A lysine flanked by glutamates marked the site studied here on Rpo11, a subunit of the archaeal DNA-directed RNA polymerase. It lay on a helix that also presented isoleucine side chains, next to an acidic loop and a strand. The binder was a nanobody of 121 residues.

Target sequence: MELQLLDKDKDSIRIQLLDADMTLVQPIINELIKDEGVDEVRHITGHPELDLPVLSIKVNNGKPQTALKRAAKTLSNEYKEALENLK

Starting nanobody: QLQLVESGGGLVQAGGSMRLSCAASGTLDINAMGWHRQAPGKQRELVARIGERWIRYDDSVKGRFTISRDNTKNTVYLQMNSLKVEDTAVYYCAAIVYLQTGGSYSRTEYWGQGTQVTVSS

Predicted complex (target, then binder):
């Protein structure tokens, strides 16, 4: 899954999700809404034949891209821990 | 819909301790809970908040107050030690919920009615 920046404001960011499955996006959303600084998360699909999915993140503190990085890092750590527990 | 009920407030001497509780009832999943306080003639200010992955304290209470949460009961606690006269205020419980509308998840706050804490010298 690759990310492309579409738009960036002081407290929000819009990114396009390249070659992403919807089932890969939901865990990211779930982690974002656990973040203290996140006010809103929108998942925008647009026209199914013409548009790629867009993730919009609005924060009340810090930078929205930092919140996304924290969510991704947390998920990576959770998957790593799950693999260790299967041993 | 979410309802918050605070308990545990009252009168205490300076240097003493007090524990506040706040129970949430309703059908909504709660992302974070916390406490704010409002002294007479002042604005409501954050005291402490606890989420799944974080805890936040106001600097004026660090080391003296401890927030904790029992997720099985949707209840948040504030243990207040080494109380000072300046801690006198109405303490309000708050809960943070992300409401989903379509593809959007928006932060919403719910509040209790407050409980009075009075610290006498």

Nothing was measured in the laboratory: all structures were computed, and each effect was judged from the predicted interface. Residues were numbered sequentially along each chain, without an antibody numbering scheme.

In the starting model, the binder's CDR2 loop met the target's Lys34 and its surroundings through Glu52, Arg53, Trp54 and Arg56. In CDR3, Tyr98 and Tyr105 lay against nonpolar target side chains, while Gly103, Tyr105 and Arg107 paired their backbones with the target strand from Asp39 to His43. Each variant was built on, and compared with, the best design so far, here called the template.

The first variant carried Arg53→Gln in CDR2. The arginine had formed salt bridges with the target's helical residues Glu31 and Glu78 and rested against Thr74, although it also lay near the like charge of Lys34. Following this change, the complex was predicted to be far less stable. The variant could not be placed reliably on the target, but the likely cost was the positive charge, which an amide cannot supply.

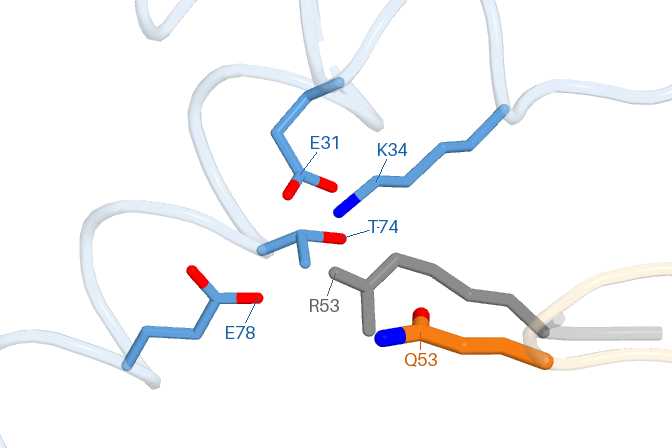
Arg53→Gln laid onto the template's pose, with the old side chain in gray, the new one in orange and target residues Glu31, Lys34, Thr74 and Glu78 in blue. Dashes in these pictures mark polar contacts in a single prediction; a bond that most other predictions lack is treated as absent in the text.

Tyr98→Ile altered a CDR3 residue that had lain against the target's Ile33 and Val38 and hydrogen-bonded to the backbone of Val38. The modelled binding of this variant was much weaker than that of the template. No dependable pose emerged, so it could only be inferred that a short, branched side chain failed to cover the surface reached by the ring.

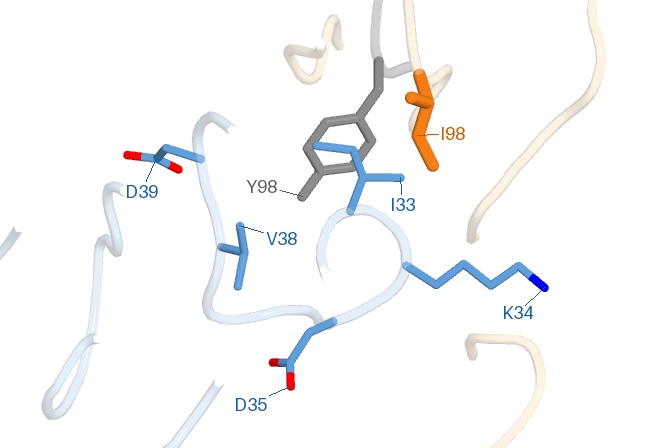
Tyr98→Ile, with target residues Ile33, Val38 and Asp39 among those drawn.

Arg53→Tyr put an aromatic ring in place of the charge that had paired with the target's Glu31 and Glu78. It left the nanobody a far weaker predicted binder. Its contacts remained uncertain, but the result suggested that bulk and a hydroxyl group were no substitute for arginine between these carboxylates.

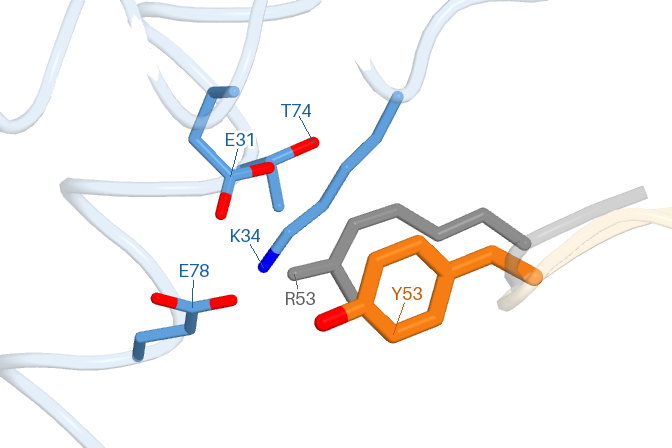
Arg53→Tyr superimposed on the template's pose, beside target residues Glu31, Lys34, Thr74 and Glu78.

Tyr98→Trp and Ser106→Pro were made together, replacing the ring on the target's Ile33 and Val38 and a serine hydrogen-bonded to its Glu40. In the prediction, the pair seemed to hurt binding, and no trustworthy pose was obtained. The indole may have been too large, or proline may have strained the strand-pairing segment of CDR3, but the effects could not be separated.

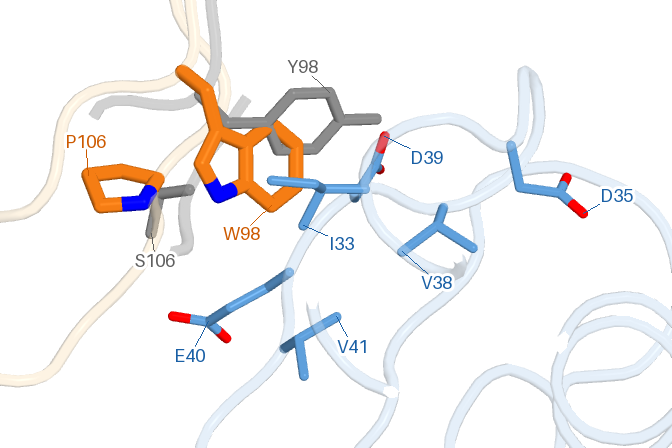
Tyr98→Trp and Ser106→Pro laid onto the template's pose, near target residues Ile33, Val38 and Glu40.

Another variant combined Asn31→Leu in CDR1 with Arg53→Tyr. The asparagine had only grazed the target's Ile33, whereas the arginine had bridged its Glu31 and Glu78. After both changes, the computed complex was less stable. The loss was smaller than with Arg53→Tyr alone, so leucine may have compensated in part, although without a reliable pose no contact could account for this.

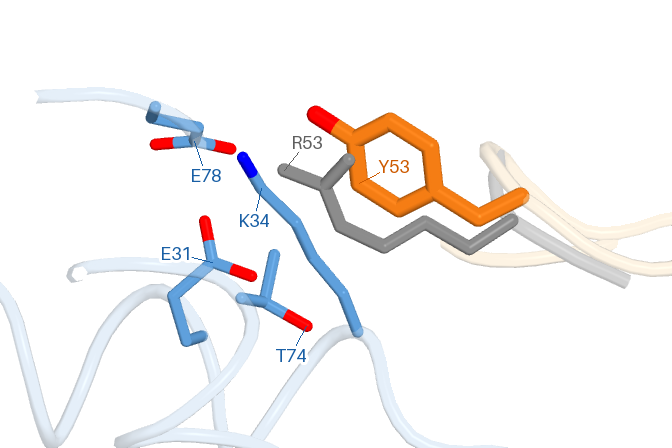
Arg53→Tyr from the paired variant, overlaid on the template's pose with target residues Glu31, Lys34, Thr74 and Glu78.

Trp54→Asp replaced the CDR2 tryptophan that had hydrogen-bonded to the backbone of the target's Lys34 and leaned on its loop residue Glu36. This variant's predicted binding fell far below that of the template. Its position on the target was unresolved, but aspartate plausibly both gave up the broad indole surface and brought a negative charge close to Glu36.

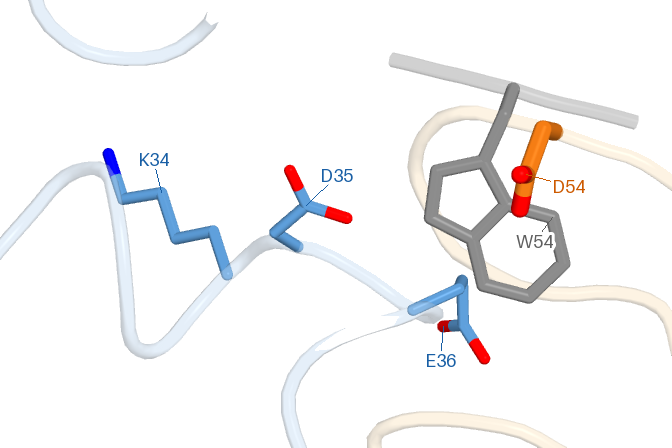
Trp54→Asp beside target residues Lys34, Asp35 and Glu36.

Gly103→Arg added a side chain where CDR3 had met the target's His43 through a backbone hydrogen bond alone. The change left the nanobody an about equally good binder in the model. Arginine kept the backbone bond, and also lay against His43 and hydrogen-bonded to it further. These contacts brought no evident benefit, perhaps because ordering a flexible side chain has a cost, and glycine was retained.

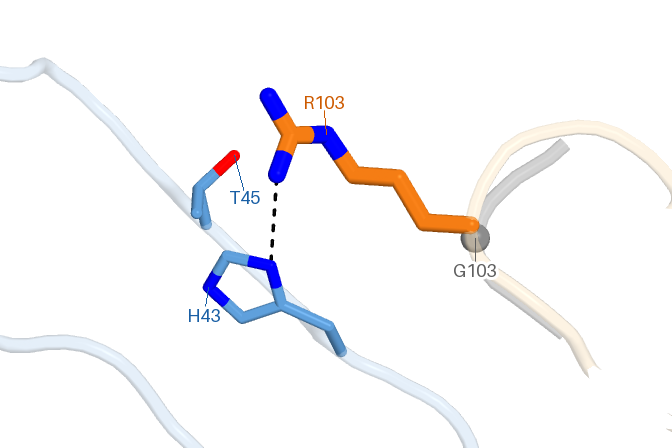
Gly103→Arg with target residues His43 and Thr45.

Arg53→Lys exchanged one basic residue for another at the salt bridges to the target's Glu31 and Glu78. This appeared to harm predicted binding, though less than glutamine or tyrosine alone had. The pose was again uncertain. Charge therefore seemed to be only part of the requirement, and the longer reach and broad guanidinium group of arginine probably mattered too.

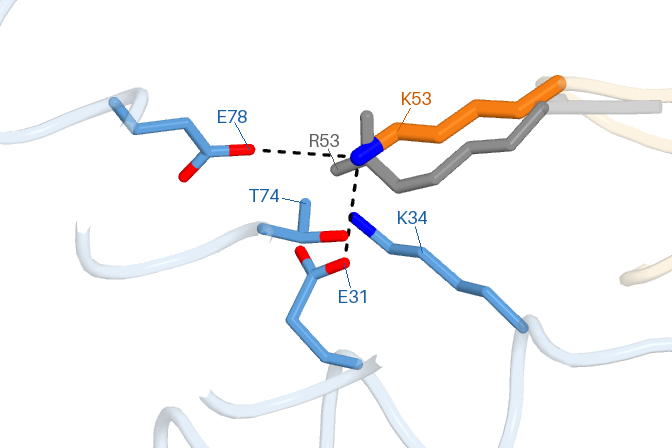
Arg53→Lys among target residues Glu31, Lys34, Thr74 and Glu78.

Trp54→Thr placed a small, neutral, polar residue where the tryptophan had contacted the target's Lys34 and Glu36. With this change, the complex was expected to be much less stable. No new contacts could be assigned with confidence. Since threonine carries no charge, repulsion was unlikely to be the whole explanation for the earlier aspartate result.

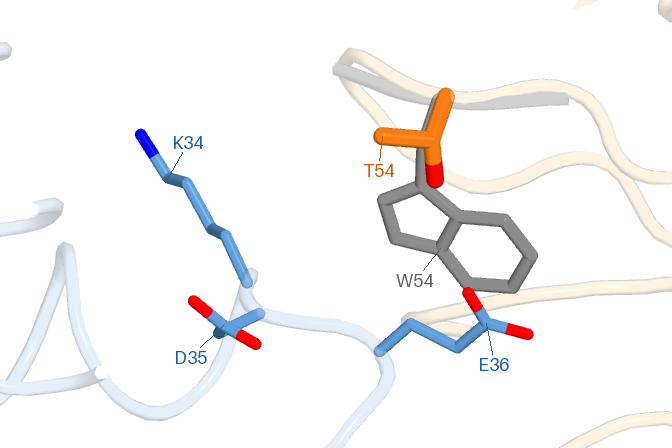
Trp54→Thr set onto the template's pose, with target residues Lys34, Asp35 and Glu36.

Trp54→Val offered a nonpolar side chain to the same stretch of the target, the Lys34 backbone and Glu36. Binding of this variant was computed to be far weaker than that of the template, and the model settled on no credible arrangement. Hydrophobicity alone was apparently insufficient, as valine has neither the flat face nor the hydrogen-bond donor of an indole.

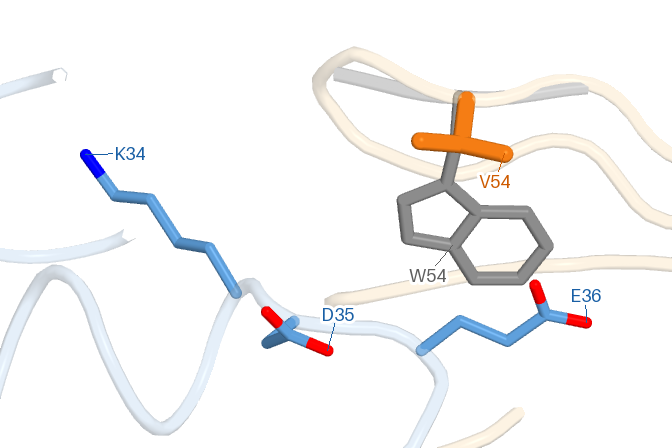
Trp54→Val overlaid on the template's pose, next to target residues Lys34, Asp35 and Glu36.

Ser106→Tyr enlarged the CDR3 residue that had hydrogen-bonded to the target's Glu40. It left predicted binding about as good as before. The ring rested on Glu40 in place of the hydrogen bond, and the binder's Ser104 also lost its bond to that glutamate. Added packing and lost polar contacts may have cancelled, and the starting design remained the template.

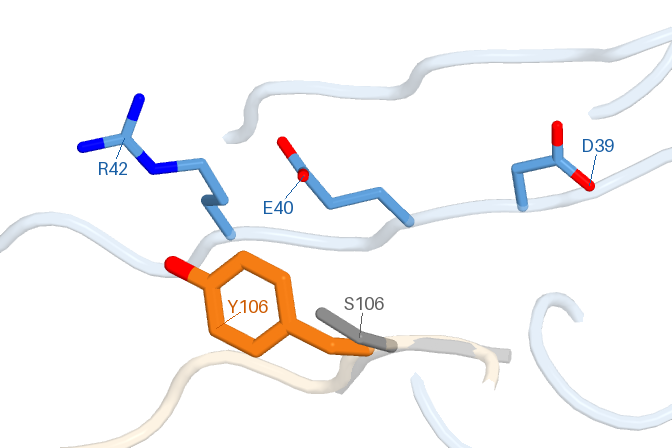
Ser106→Tyr with target residues Asp39, Glu40 and Arg42.

Ser104→Thr and Tyr105→Trp were introduced together. The serine had hydrogen-bonded to the target's Glu40 and touched Arg42, while the tyrosine had hydrogen-bonded to its Gln26, covered Ile29 and Ile33, and paired with the Val41 backbone. The combination seemed to help modelled binding and became the template. Thr104 lay against Glu40 and Arg42, and Trp105 kept the isoleucine contacts and backbone pairing, although the bonds to Glu40 and Gln26 were gone. A larger ring may have covered the isoleucines more fully, but neither change was tested alone.

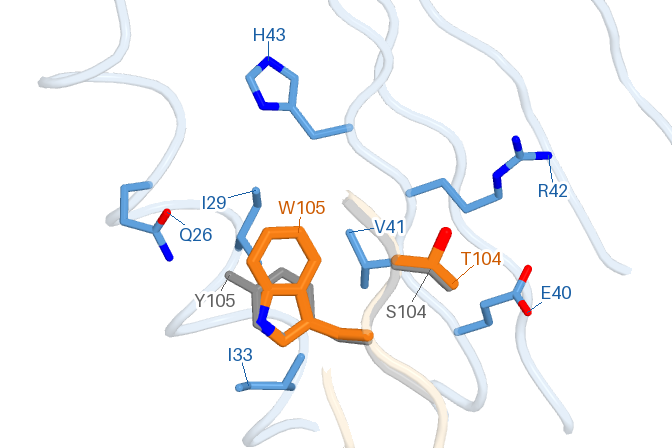
Ser104→Thr and Tyr105→Trp, with target residues including Gln26, Ile29, Ile33, Glu40 and Arg42.

Ser106→Arg was made on this template, in which the serine only brushed the target's Asp39 and Glu40. Following the change, the predicted complex was more stable, and the arginine was carried forward. It formed a salt bridge with Glu40, and elsewhere the binder's Arg49 gained one with the target's Glu36. Charge complementarity with the acidic strand was the likely reason, consistent with the neutral result for tyrosine on the earlier template.

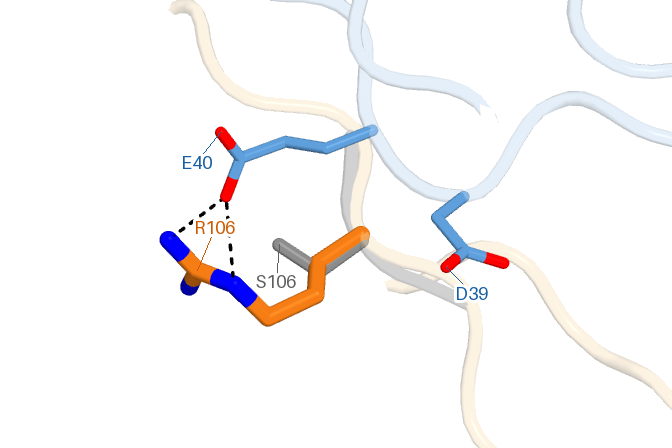
Ser106→Arg beside target residues Asp39 and Glu40.

Trp54→His substituted a smaller aromatic ring for the one that had engaged the target's Lys34 backbone and Glu36. The variant's predicted binding was weaker than the template's. Histidine made no persistent contact, and nearby interactions shifted: the binder's Arg53 and Arg56 no longer rested on the target's Thr74 and Glu36, respectively, and its Arg49 touched Glu36 without a salt bridge. The binder's Tyr98 gained a bond to the target's Asp35 backbone. The full indole seemed necessary to reach the loop and perhaps to steady its neighbours.

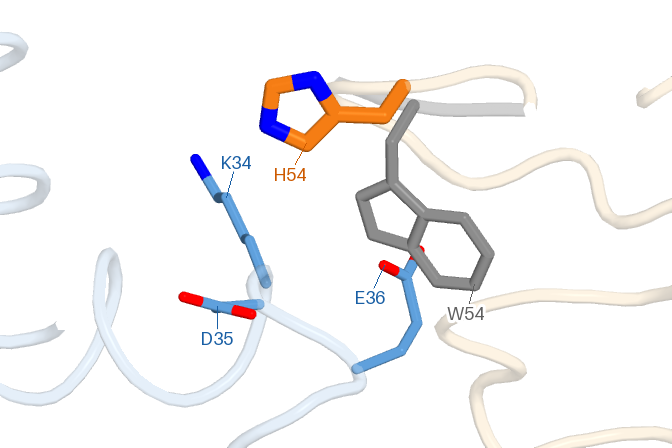
Trp54→His with target residues Lys34, Asp35 and Glu36.

Tyr98→Leu put an aliphatic side chain where the phenol had touched the target's Ile33 and Val38 and bonded to the Val38 backbone. This made the nanobody a weaker binder in the prediction. Leucine kept the contact with Ile33 but lost those with Val38, suggesting that it was too short to span the patch.

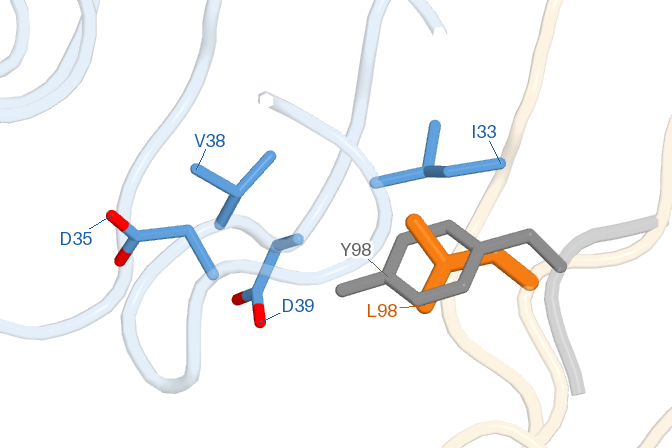
Tyr98→Leu near target residues Ile33, Asp35, Val38 and Asp39.

Arg53→Glu and Tyr98→Lys together reversed the charge facing the target's Glu31 and Glu78 and replaced the ring on its Ile33 and Val38. The pair appeared to damage computed binding severely. Glu53 found no lasting partner, while Lys98 touched Ile33 and hydrogen-bonded to the target backbone at Ile33, Asp35 and Val38. The binder's Glu52 also disengaged from the target's Lys34, and its Asn31 lost a bond to the Ile33 backbone. Repulsion at position 53 was a plausible cause, though the share of each change was unknown.

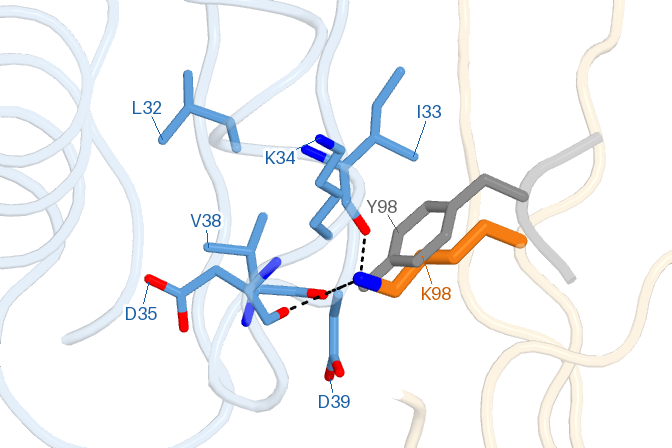
Tyr98→Lys from the paired variant, with target residues including Ile33, Asp35 and Val38.

Tyr98→Phe removed only the hydroxyl from the residue that had contacted the target's Ile33 and Val38 and hydrogen-bonded to the latter's backbone. After this change, the modelled complex was more stable, and the variant became the template. Phenylalanine lay against the target's Ile33, Val38 and also Asp39, although the hydrogen bond was lost, as was the salt bridge from the binder's Arg49 to the target's Glu36. The ring probably supplied what mattered, while the hydroxyl may have cost more to bury than its bond returned.

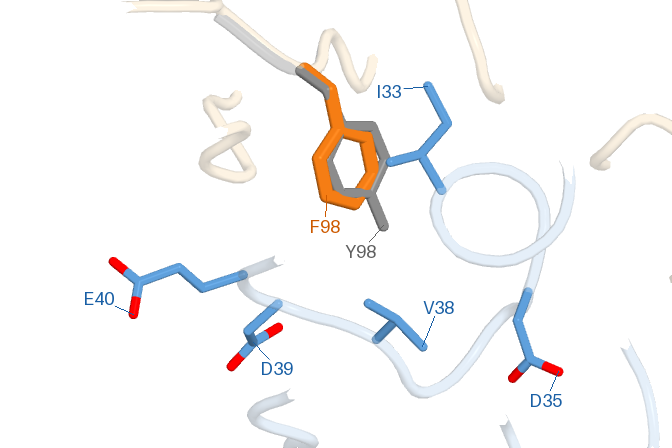
Tyr98→Phe among target residues Ile33, Asp35, Val38, Asp39 and Glu40.

Phe98→Asn exchanged the ring on the target's Ile33, Val38 and Asp39 for a small amide. Binding of this variant was predicted to be far weaker than that of the template. Asparagine touched only Ile33, bonding to its backbone, and the binder's Arg107 gained bonds to the target backbone at Asp35, Glu36 and Val38. These polar contacts apparently could not replace the nonpolar coverage.

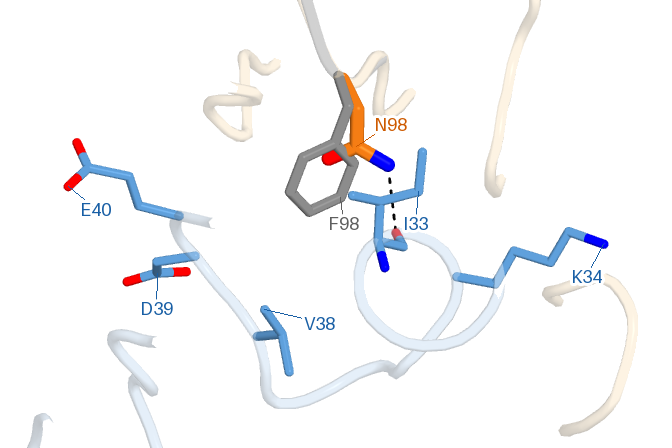
Phe98→Asn, with target residues including Ile33, Val38 and Asp39.

The best design of the series thus carried Tyr98→Phe, Ser104→Thr, Tyr105→Trp and Ser106→Arg. It ranked far above the starting nanobody in predicted binding, and its interface was modelled with confidence.

Final nanobody: QLQLVESGGGLVQAGGSMRLSCAASGTLDINAMGWHRQAPGKQRELVARIGERWIRYDDSVKGRFTISRDNTKNTVYLQMNSLKVEDTAVYYCAAIVFLQTGGTWRRTEYWGQGTQVTVSS

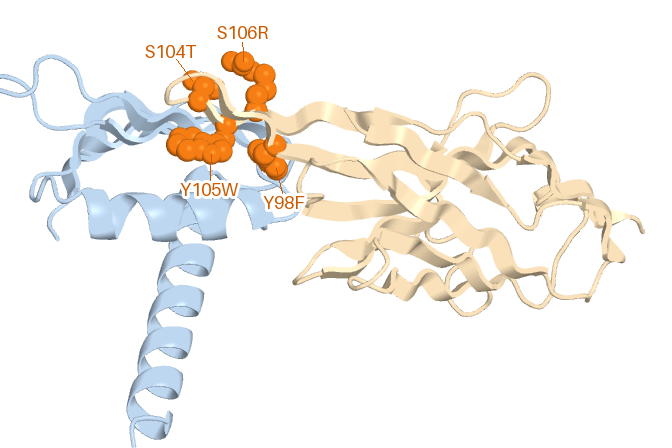
The whole final complex, with the target in pale blue, the binder in pale orange and side chains that differ from the start as orange spheres.

Taken together, the predictions favored a binder with arginine at position 53, between the target's Glu31 and Glu78, and tryptophan at 54, against its Lys34 and Glu36. Every replacement tried at either position fared worse, even lysine at 53 and histidine at 54. The binder's Glu52 and Arg56 complemented the charges of Lys34 and Glu36 but were never varied.

In CDR3, the predictions favored a six-membered aromatic ring at 98, preferably phenylalanine, over the target's Ile33 and Val38. They also favored threonine at 104 with tryptophan at 105, judged only as a pair, and arginine at 106 opposite the target's Glu40, all within a segment that kept its backbone paired to the target strand. Position 103 accepted arginine without gain. The changes to avoid, by the same predictions, were removing the charge at 53, shrinking the side chain at 54, and trading the ring at 98 for an aliphatic or small polar residue, even when new hydrogen bonds came with it.